Editing a nanobody against a cupin

The target is a cupin from the Bacteroidota/Chlorobiota group, possibly one domain of the protein.

Target sequence: MEKHSIKKFITKSFNEPDEKTGLPGAILESVQLGELTIHRMTFEPGWRWTASLPEILGTETCEFEHPAWILLSGRFVVKMNDGRTQEYGPGDLGMIPPGHDAWVKGDAPVVALDIQINR

Starting nanobody, numbered sequentially like the target: QVQLVESGGGLVQAGDSLRLSCAASGLTSSIRSMGWFRQAPGREREFVASIQLSSGRTYGTDSVKGRFAISRDNAKNTMYLQMNSLKPEDTAVYYCAAFTPLGFPLSLDYWGQGTQVTVSS

The predicted pose of the binder on its target:
Amino acid sequence: MEKHSIKKFITKSFNEPDEKTGLPGAILESVQLGELTIHRMTFEPGWRWTASLPEILGTETCEFEHPAWILLSGRFVVKMNDGRTQEYGPGDLGMIPPGHDAWVKGDAPVVALDIQINR
Amino acid sequence: QVQLVESGGGLVQAGDSLRLSCAASGLTSSIRSMGWFRQAPGREREFVASIQLSSGRTYGTDSVKGRFAISRDNAKNTMYLQMNSLKPEDTAVYYCAAFTPLGFPLSLDYWGQGTQVTVSS
């Protein structure tokens, strides 16, 4: 059995993200952290994935996967193409396969993390 | 290799027009749309407009609707942004981008180096 060991001592902050990009009703901040890319996403009330992103990305629904989705504040709903639905609140974690829609529930902004392994 | 090269920026006066070009090479079948972002001094890069490569459907953010028009010449692999009625707040570096369905929205996968647009009053 082979053990993995992290060898780099790296410190980053979302106060100085590597990239910051504005989308309709959303802000995406990205930090490169060794072999990981960590996104902090802020969604405004009324935001829904299918309201604008299909037009921007050329897809019908979100085809991206989220191996580690972490809800920090607000309330957020994910609906899979097959109808399975999950609501996330602060402290909830999820693994979200490709093929879904998503939206902010309620009047508070959503802040969430998405953790990706660099390929 | 996907390469995106912007051109057509410059210094203009408020009310003028400019046409930006994005020459694309190495586009893969996984790329389904292209678009323009802009970054004003001291601000984050923000979405401006996009075009779907298969359908030609376009989408533009509210701040530019009615003033900017995105288009594409498939034969030349070139995307355009026609910018009319320019305002000082349109001053920014304009970036061409290409998107895959697997990129979490518009990470750093495929971006040009940018072209400066400066609009004086």
């Amino acid at each position: 059995m082979e053990k993995h060991s992290i060898k780099k001592f790296i410190t980053k902050s979302f106060n100085e993200p590597d990239e910051k990009t504005g989308l309709p009703g959303a802000i995406l901040e990205s930090v490169q952290l060794g072999e990981l890319t960590i996104h902090r996403m802020t969604f405004e009330p009324g935001w829904r994935w299918t309201a604008s992103l299909p037009e921007i990305l050329g897809t019908e629904t979100c085809e991206f996967e989220h191996p580690a989705w972490i809800l920090l504040s607000g309330r957020f709903v994910v609906k899979m193409n097959d109808g399975r639905t999950q609501e996330y609140g602060p402290g909830d974690l999820g693994m979200i396969p490709p093929g879904h829609d998503a939206w902010v529930k309620g009047d508070a902004p959503v802040v969430a993390l998405d953790i990706q392994i660099n390929r | 290799q996907v390469q995106l090269v912007e051109s057509g920026g410059g210094l203009v006066q408020a009310g003028d027009s400019l046409r930006l070009s994005c020459a694309a090479s190495g586009l893969t079948s996984s790329i389904r749309s292209m678009g323009w972002f802009r970054q004003a001094p001291g601000r984050e890069r923000e979405f401006v407009a996009s075009i779907q490569l298969s359908s030609g459907r376009t989408y533009g953010t509210d701040s530019v609707k009615g003033r900017f028009a995105i288009s594409r010449d498939n034969a030349k692999n070139t995307m355009y942004l026609q910018m009319n009625s320019l305002k000082p707040e349109d001053t920014a570096v304009y970036y061409c981008a290409a998107f895959t369905p697997l990129g979490f929205p518009l990470s750093l996968d495929y971006w040009g180096q940018g072209t400066q647009v400066t609009v004086s009053s």

All structures and outcomes here are computed predictions, and none is measured in a laboratory.

1. Q: Binder Arg32 in CDR1 rests on target Gly58 and forms a salt bridge with Glu63. Binder Ser55 has no lasting contact, and Leu102 grazes target Glu63 and Phe64. Does R32L+S55N+L102K bind less or more avidly than the start?

A: More avidly, by prediction, and it becomes the working design. Leu32 only brushes target residues 57 to 59, Asn55 stays clear, and Lys102 touches as lightly as leucine. Lysine may suit the nearby acidic Glu63, but the contacts do not explain the gain.

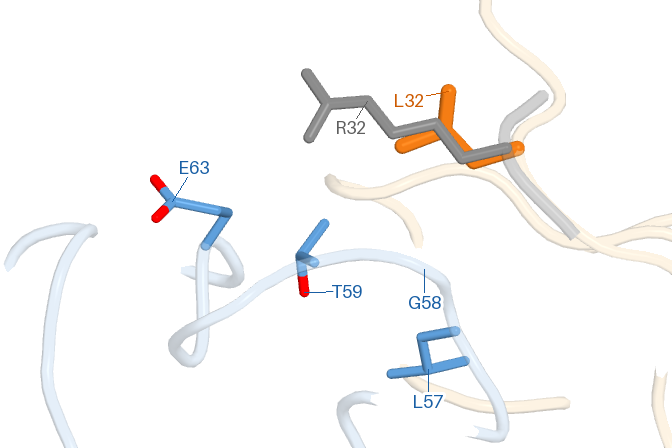
R32L beside target Leu57, Gly58, Thr59 and Glu63, with the old side chain gray, the new one orange and target residues blue. Only one of the repeated predictions is pictured each time, with dashes for its possible hydrogen bonds; the discussion ignores those that don't recur across predictions.

2. Q: Binder Ser33 hydrogen-bonds to the backbone of target Ile56 and Leu57, at a helix end. In CDR3, Phe99 leans on target Leu57 and Pro105 on Leu28. Suppose S33A+F99I+P105W is introduced: what happens to binding?

A: It probably weakens greatly, and no reliable bound arrangement emerges. Alanine lacks serine's hydrogen-bonding hydroxyl, which is one possible cause.

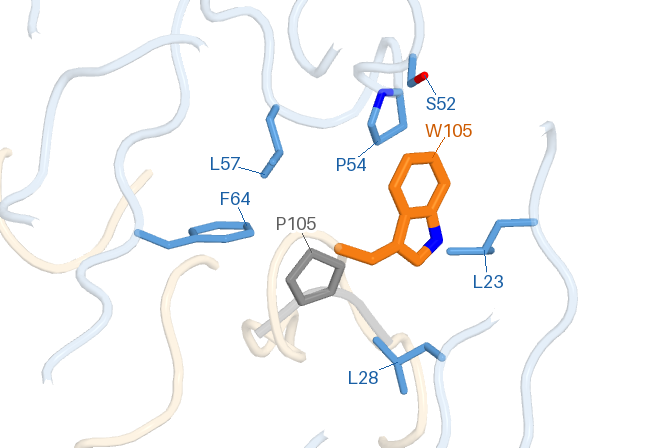
P105W with target Leu23, Leu28, Leu57 and Phe64.

3. Q: In the working design, binder Gly103 and Phe104 skim target Phe64, while Leu106 has no stable contact. Could G103Y+F104Y+L106Y cost some grip?

A: Yes, the predicted grip loosens. Tyr103 grazes the target, Tyr104 meets its Met41, Phe64, His66 and Gln116, and Tyr106 meets its Leu23 and Ile56. Added contact is evidently not enough; three tyrosines may strain the loop or bury hydroxyls unfavorably.

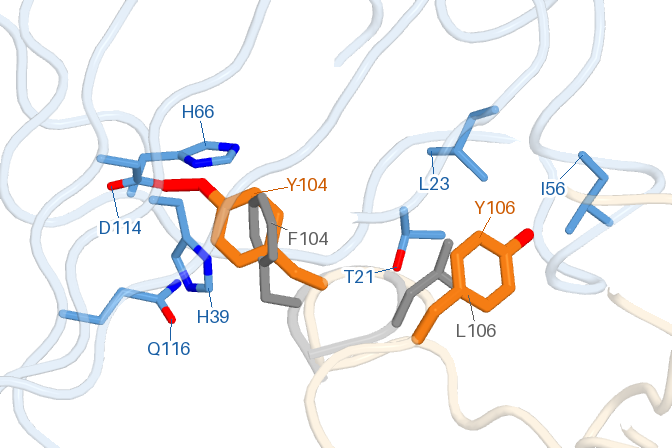
F104Y+L106Y with target Leu23, His39, Ile56, His66 and Gln116.

4. Q: Binder Ser33 holds the target helix backbone, while in CDR2 Ser50 sits against target Ile56 and Thr58 brushes Glu55. Is binding better or worse after S33I+S50M+T58S?

A: Much worse, the prediction says, with no dependable placement on the target. Replacing two small serines with larger hydrophobic residues plausibly crowds the helix.

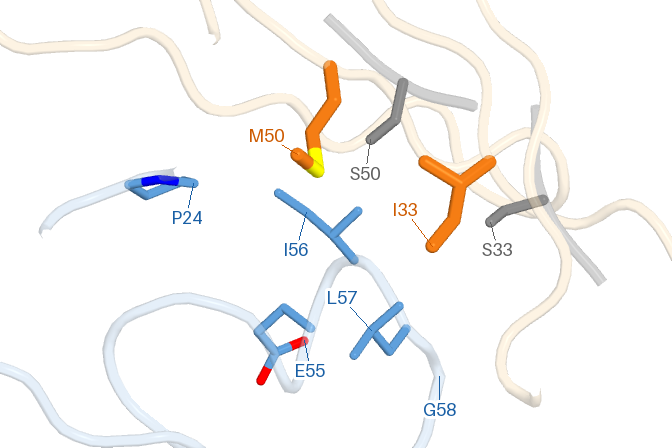
S33I+S50M with target Glu55, Ile56, Leu57 and Gly58.

5. Q: Binder Tyr59 covers target Ser52, Glu55 and Ile56. Binder Leu32 touches the target lightly, and Ser107 has no regular contact. Does L32V+Y59Q+S107A bind less or more avidly?

A: Far less avidly, as modelled. Gln59 keeps only target Glu55, Val32 just reaches Leu57, and Ala107 adds nothing. Losing the aromatic cover over the helix is the likeliest cost.

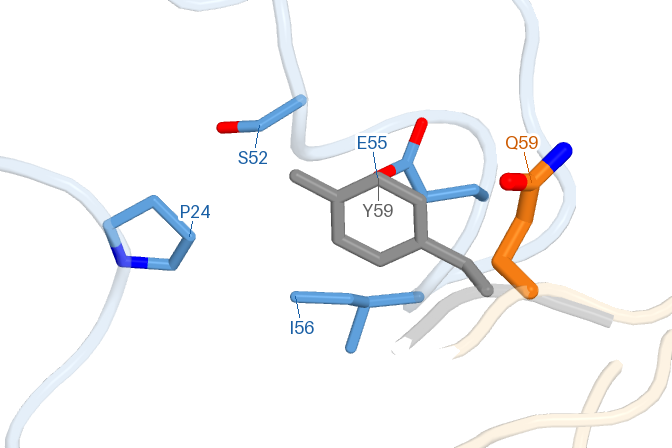
Y59Q with target Pro24, Ser52, Glu55 and Ile56.

6. Q: Binder Ser50 and Tyr59 both adjoin target Ile56, and binder Gly103 skims target Phe64. Suppose S50Y+Y59H+G103L is introduced: what follows?

A: Predicted binding falls sharply, and the complex cannot be modelled with confidence. Tyrosine may be too large for position 50, while histidine offers less surface at 59.

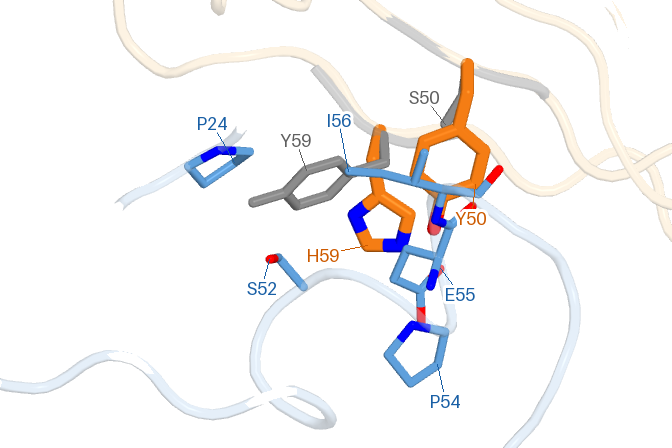
S50Y+Y59H, laid onto the earlier design's pose, with target Ser52, Glu55 and Ile56.

7. Q: Binder Leu32 brushes target residues 57 to 59, Gly103 brushes target Phe64, and Leu106 lacks a lasting partner. Could L32R+G103S+L106G cost some grip?

A: No, the computed grip tightens, and this becomes the working design. Arg32 returns to target Gly58, Ser103 grazes Leu57 and Phe64, and the Gly106 backbone hydrogen-bonds to Ser30. Binder Lys102 now rests on target Glu63, though Ser33 loses its packing against Leu57. Glycine's flexibility may help CDR3 settle, but no edit is isolated.

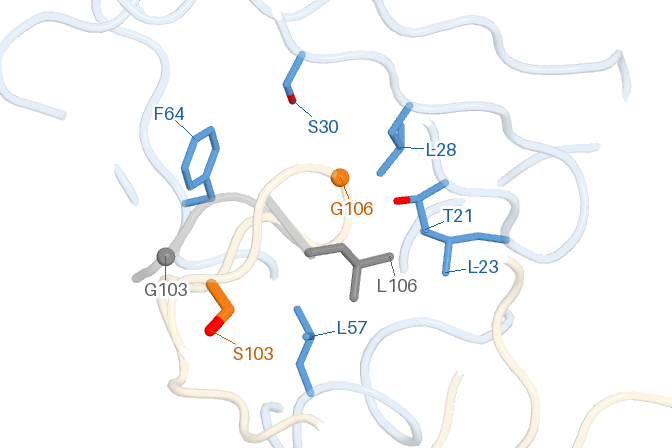
L106G+G103S with target Leu28, Ser30, Leu57 and Phe64.

8. Q: Binder Pro105 lies on target Leu23 and Leu28, Gly106 bonds to target Ser30, and Leu108 grazes target Glu19. Is binding better or worse after P105L+G106L+L108Q?

A: Better, by prediction, and all three edits are carried forward. Leu105 nestles against target Leu23, Ile56 and Leu57, and its backbone hydrogen-bonds to Thr21. Leu106 meets target Glu19, Leu28 and His39, while Gln108 brushes His39. Nearby contacts shift, with binder Phe104 trading target Leu28 for His66. Removing proline frees a backbone NH and may let both leucines fit the hydrophobic patch between the target's strands and helix.

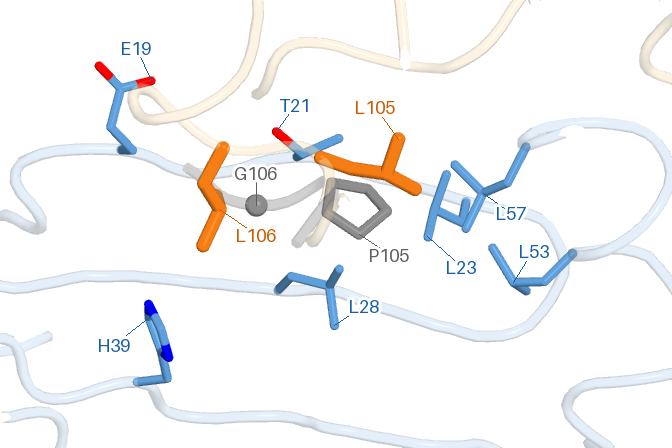
P105L+G106L with target Thr21, Leu23, Leu28, His39 and Leu57.

9. Q: Binder Tyr59 spans target Ser52, Glu55 and Ile56, while Pro101 and Lys102 press on target Glu63. Does Y59A+P101V+K102R bind less or more avidly?

A: Less avidly, according to the model. Val101 and Arg102 keep target Glu63, but Ala59 retains only Glu55, and binder Leu106 leaves target Glu19. The missing ring at 59 is again a reasonable suspect.

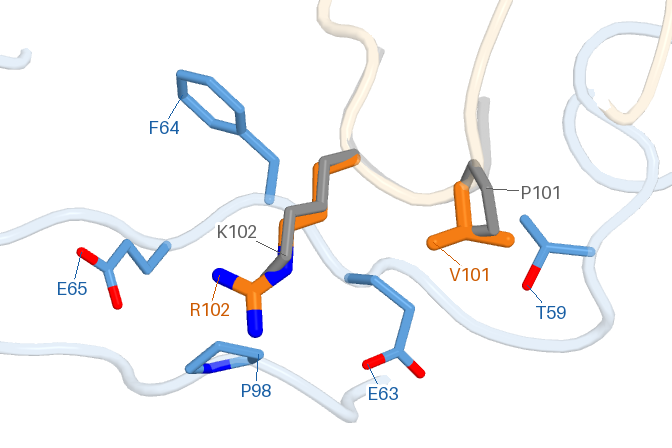
K102R+P101V with target Thr59, Glu63 and Phe64.

10. Q: Binder Ser33 bonds to the target helix end, Leu105 fills the hydrophobic patch, and Ser107 touches target Glu19. Suppose S33R+L105V+S107G is introduced: what happens?

A: Binding is expected to weaken greatly. Arg33 bonds to the backbone of target Glu55 and Ile56, but binder Arg32, Ser50 and Gln52 lose packing, suggesting that its bulk displaces them. Val105 gives up the helix contacts and the bond to target Thr21, and Gly107 loses Glu19.

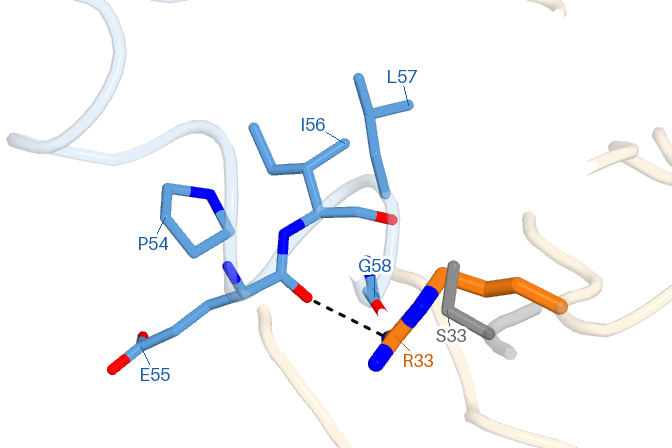
S33R with target Glu55, Ile56, Leu57 and Gly58.

11. Q: Binder Ser33 and Phe99 both rest on target Leu57, while Ser103 skims target Leu57 and Phe64. Could S33K+F99L+S103N cost some grip?

A: Yes, the modelled grip loosens badly. Lys33 bonds to the backbone of target Glu55 instead of Ile56 and Leu57, while Leu99 and Asn103 make only glancing contact. Binder Phe47 loses its backbone bond to target Gly22, so a long residue at 33 may disturb the wider fit.

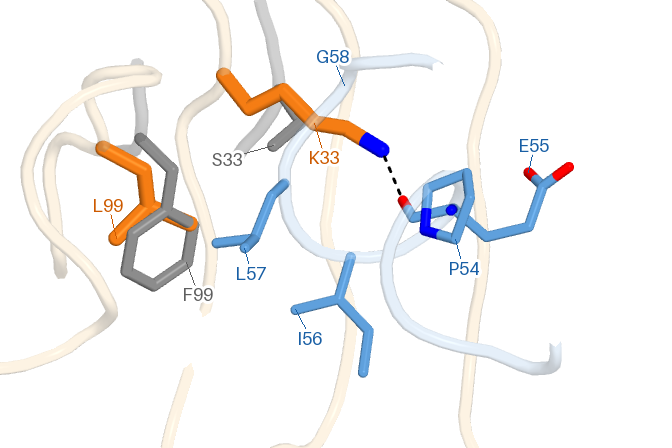
S33K+F99L with target Glu55, Ile56, Leu57 and Gly58.

12. Q: Binder Arg57 forms a salt bridge with target Glu55, while Ser33 and Tyr59 hold the same helix. Is binding better or worse after S33D+R57Y+Y59H?

A: Far worse, in the calculation, which finds no trustworthy complex. Tyrosine cannot form that salt bridge, and aspartate is probably unwelcome near the backbone carbonyls at a helix end.

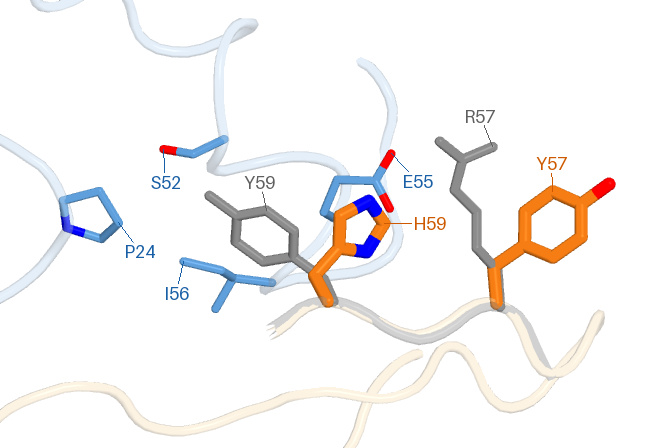
Y59H+R57Y, laid onto the earlier design's pose, with target Ser52, Glu55 and Ile56.

13. Q: Binder Arg32 rests on target Gly58, Lys102 on Glu63, and Leu105 on Leu23, Ile56 and Leu57. Does R32K+K102G+L105P bind less or more avidly?

A: Less avidly, the model suggests. Lys32 keeps target Gly58, but Gly102 only grazes Glu63 and Phe64. Pro105 loses the bond to target Thr21 and moves to His39 and Phe64, while binder Phe104 leaves His39, Phe64 and His66. Proline seems to rearrange the loop.

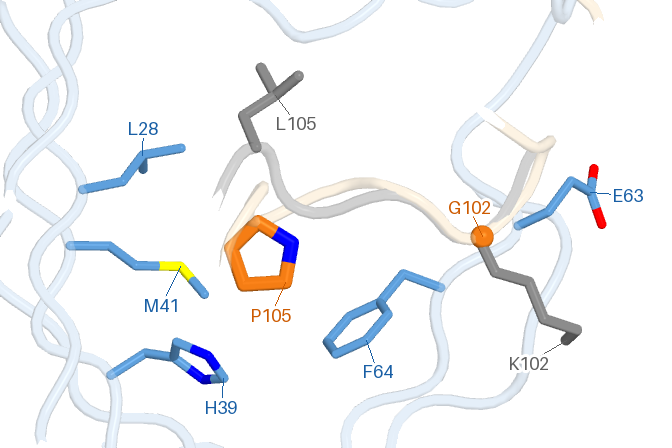
L105P+K102G, with the old binder laid onto the new pose, beside target His39, Glu63 and Phe64.

14. Q: Binder Lys102 contacts target Glu63, Ser107 contacts Glu19, and Gln108 brushes His39. Suppose K102H+S107H+Q108H is introduced: what becomes of binding?

A: It is predicted to weaken. His102 keeps target Glu63, but His107 only skims Thr37 and His108 has no stable partner. Binder Phe104 shifts from target His39 and Met41 toward the helix, and Ser33 loses its bond to Leu57. The histidines may unseat CDR3.

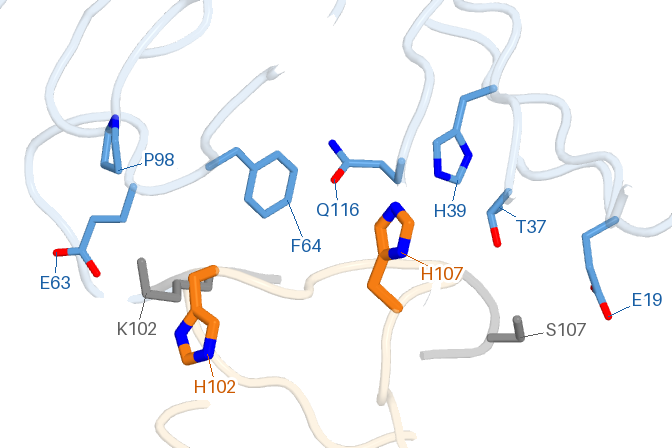
K102H+S107H with target Glu19, Thr37 and Glu63.

15. Q: Binder Ser50 bonds to the backbone of target Glu55, Pro101 touches Glu63, and Leu106 lies on Glu19, Leu28 and His39. Could S50Y+P101K+L106E cost some grip?

A: Yes, the predicted grip loosens severely, leaving the binder's position uncertain. Tyr50 may crowd the helix, and Glu106 could be repelled by target Glu19.

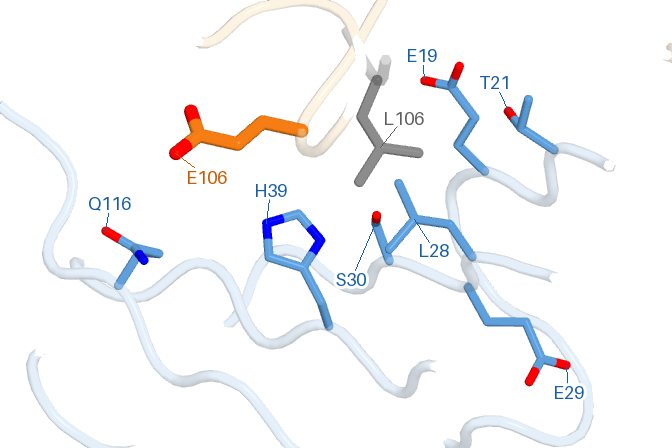
L106E with target Glu19, Leu28 and His39.

16. Q: Binder Phe104 sits among target His39, Met41, Phe64 and His66. Binder Thr58 grazes target Glu55, and Thr100 has no lasting contact. Is binding better or worse after T58R+T100W+F104Y?

A: Much worse, as computed. Arg58 and Trp100 find no steady partner. Tyr104 hydrogen-bonds to target Asp114 but leaves Met41, while binder Arg45 loses its salt bridge to target Glu19 and Leu105 its bond to Thr21. The added hydroxyl or the bulky tryptophan may shift the binder.

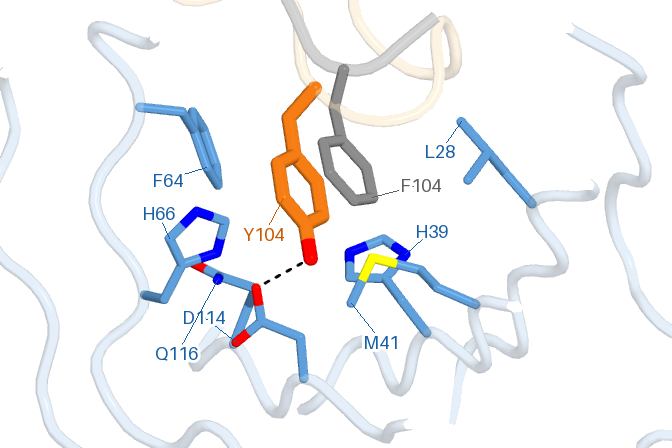
F104Y with target His39, Met41, Phe64, His66 and Asp114.

The best design overall is candidate 8, with a confidently modelled interface and far better predicted binding than the start. Its net edits are S55N+L102K+G103S+P105L+L108Q, since Arg32 and Leu106 are both restored.

Final sequence: QVQLVESGGGLVQAGDSLRLSCAASGLTSSIRSMGWFRQAPGREREFVASIQLSNGRTYGTDSVKGRFAISRDNAKNTMYLQMNSLKPEDTAVYYCAAFTPKSFLLSQDYWGQGTQVTVSS

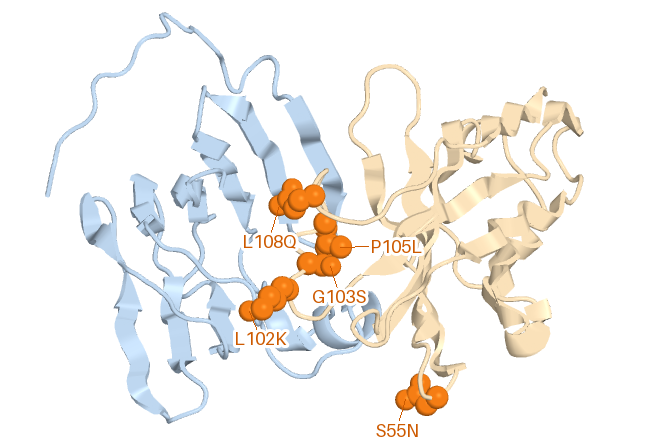
The final complex, with the target pale blue, the binder pale orange and side chains that differ from the start as orange spheres.

What does this target want from a binder? Every candidate combines three edits, so preferences at single positions are inferences.

At the target helix, Glu55 to Leu57, the predictions favor small hydrogen-bonding serines at binder positions 33 and 50, a positive Arg57 opposite Glu55, and the aromatic Tyr59 and Phe99 as cover. Every candidate that replaces one of these has weaker predicted binding.

In CDR3, they favor Phe104 among target His39, Met41, Phe64 and His66, followed by hydrophobic Leu105 and Leu106 against target Leu23, Leu28 and the helix. Binder Pro101 and Lys102 lie beside target Glu63. The unedited framework also contributes: binder Arg45 pairs with target Glu19, Arg45 and Phe47 make backbone bonds to Lys20 and Gly22, and Phe37 rests on Thr21 and Leu23.

The predictions argue against bulk or charge at binder positions 33 and 50, smaller residues at 59, tyrosine at 104, a return to proline at 105, and an acid at 106. They favor keeping these existing contacts over adding new ones at their expense.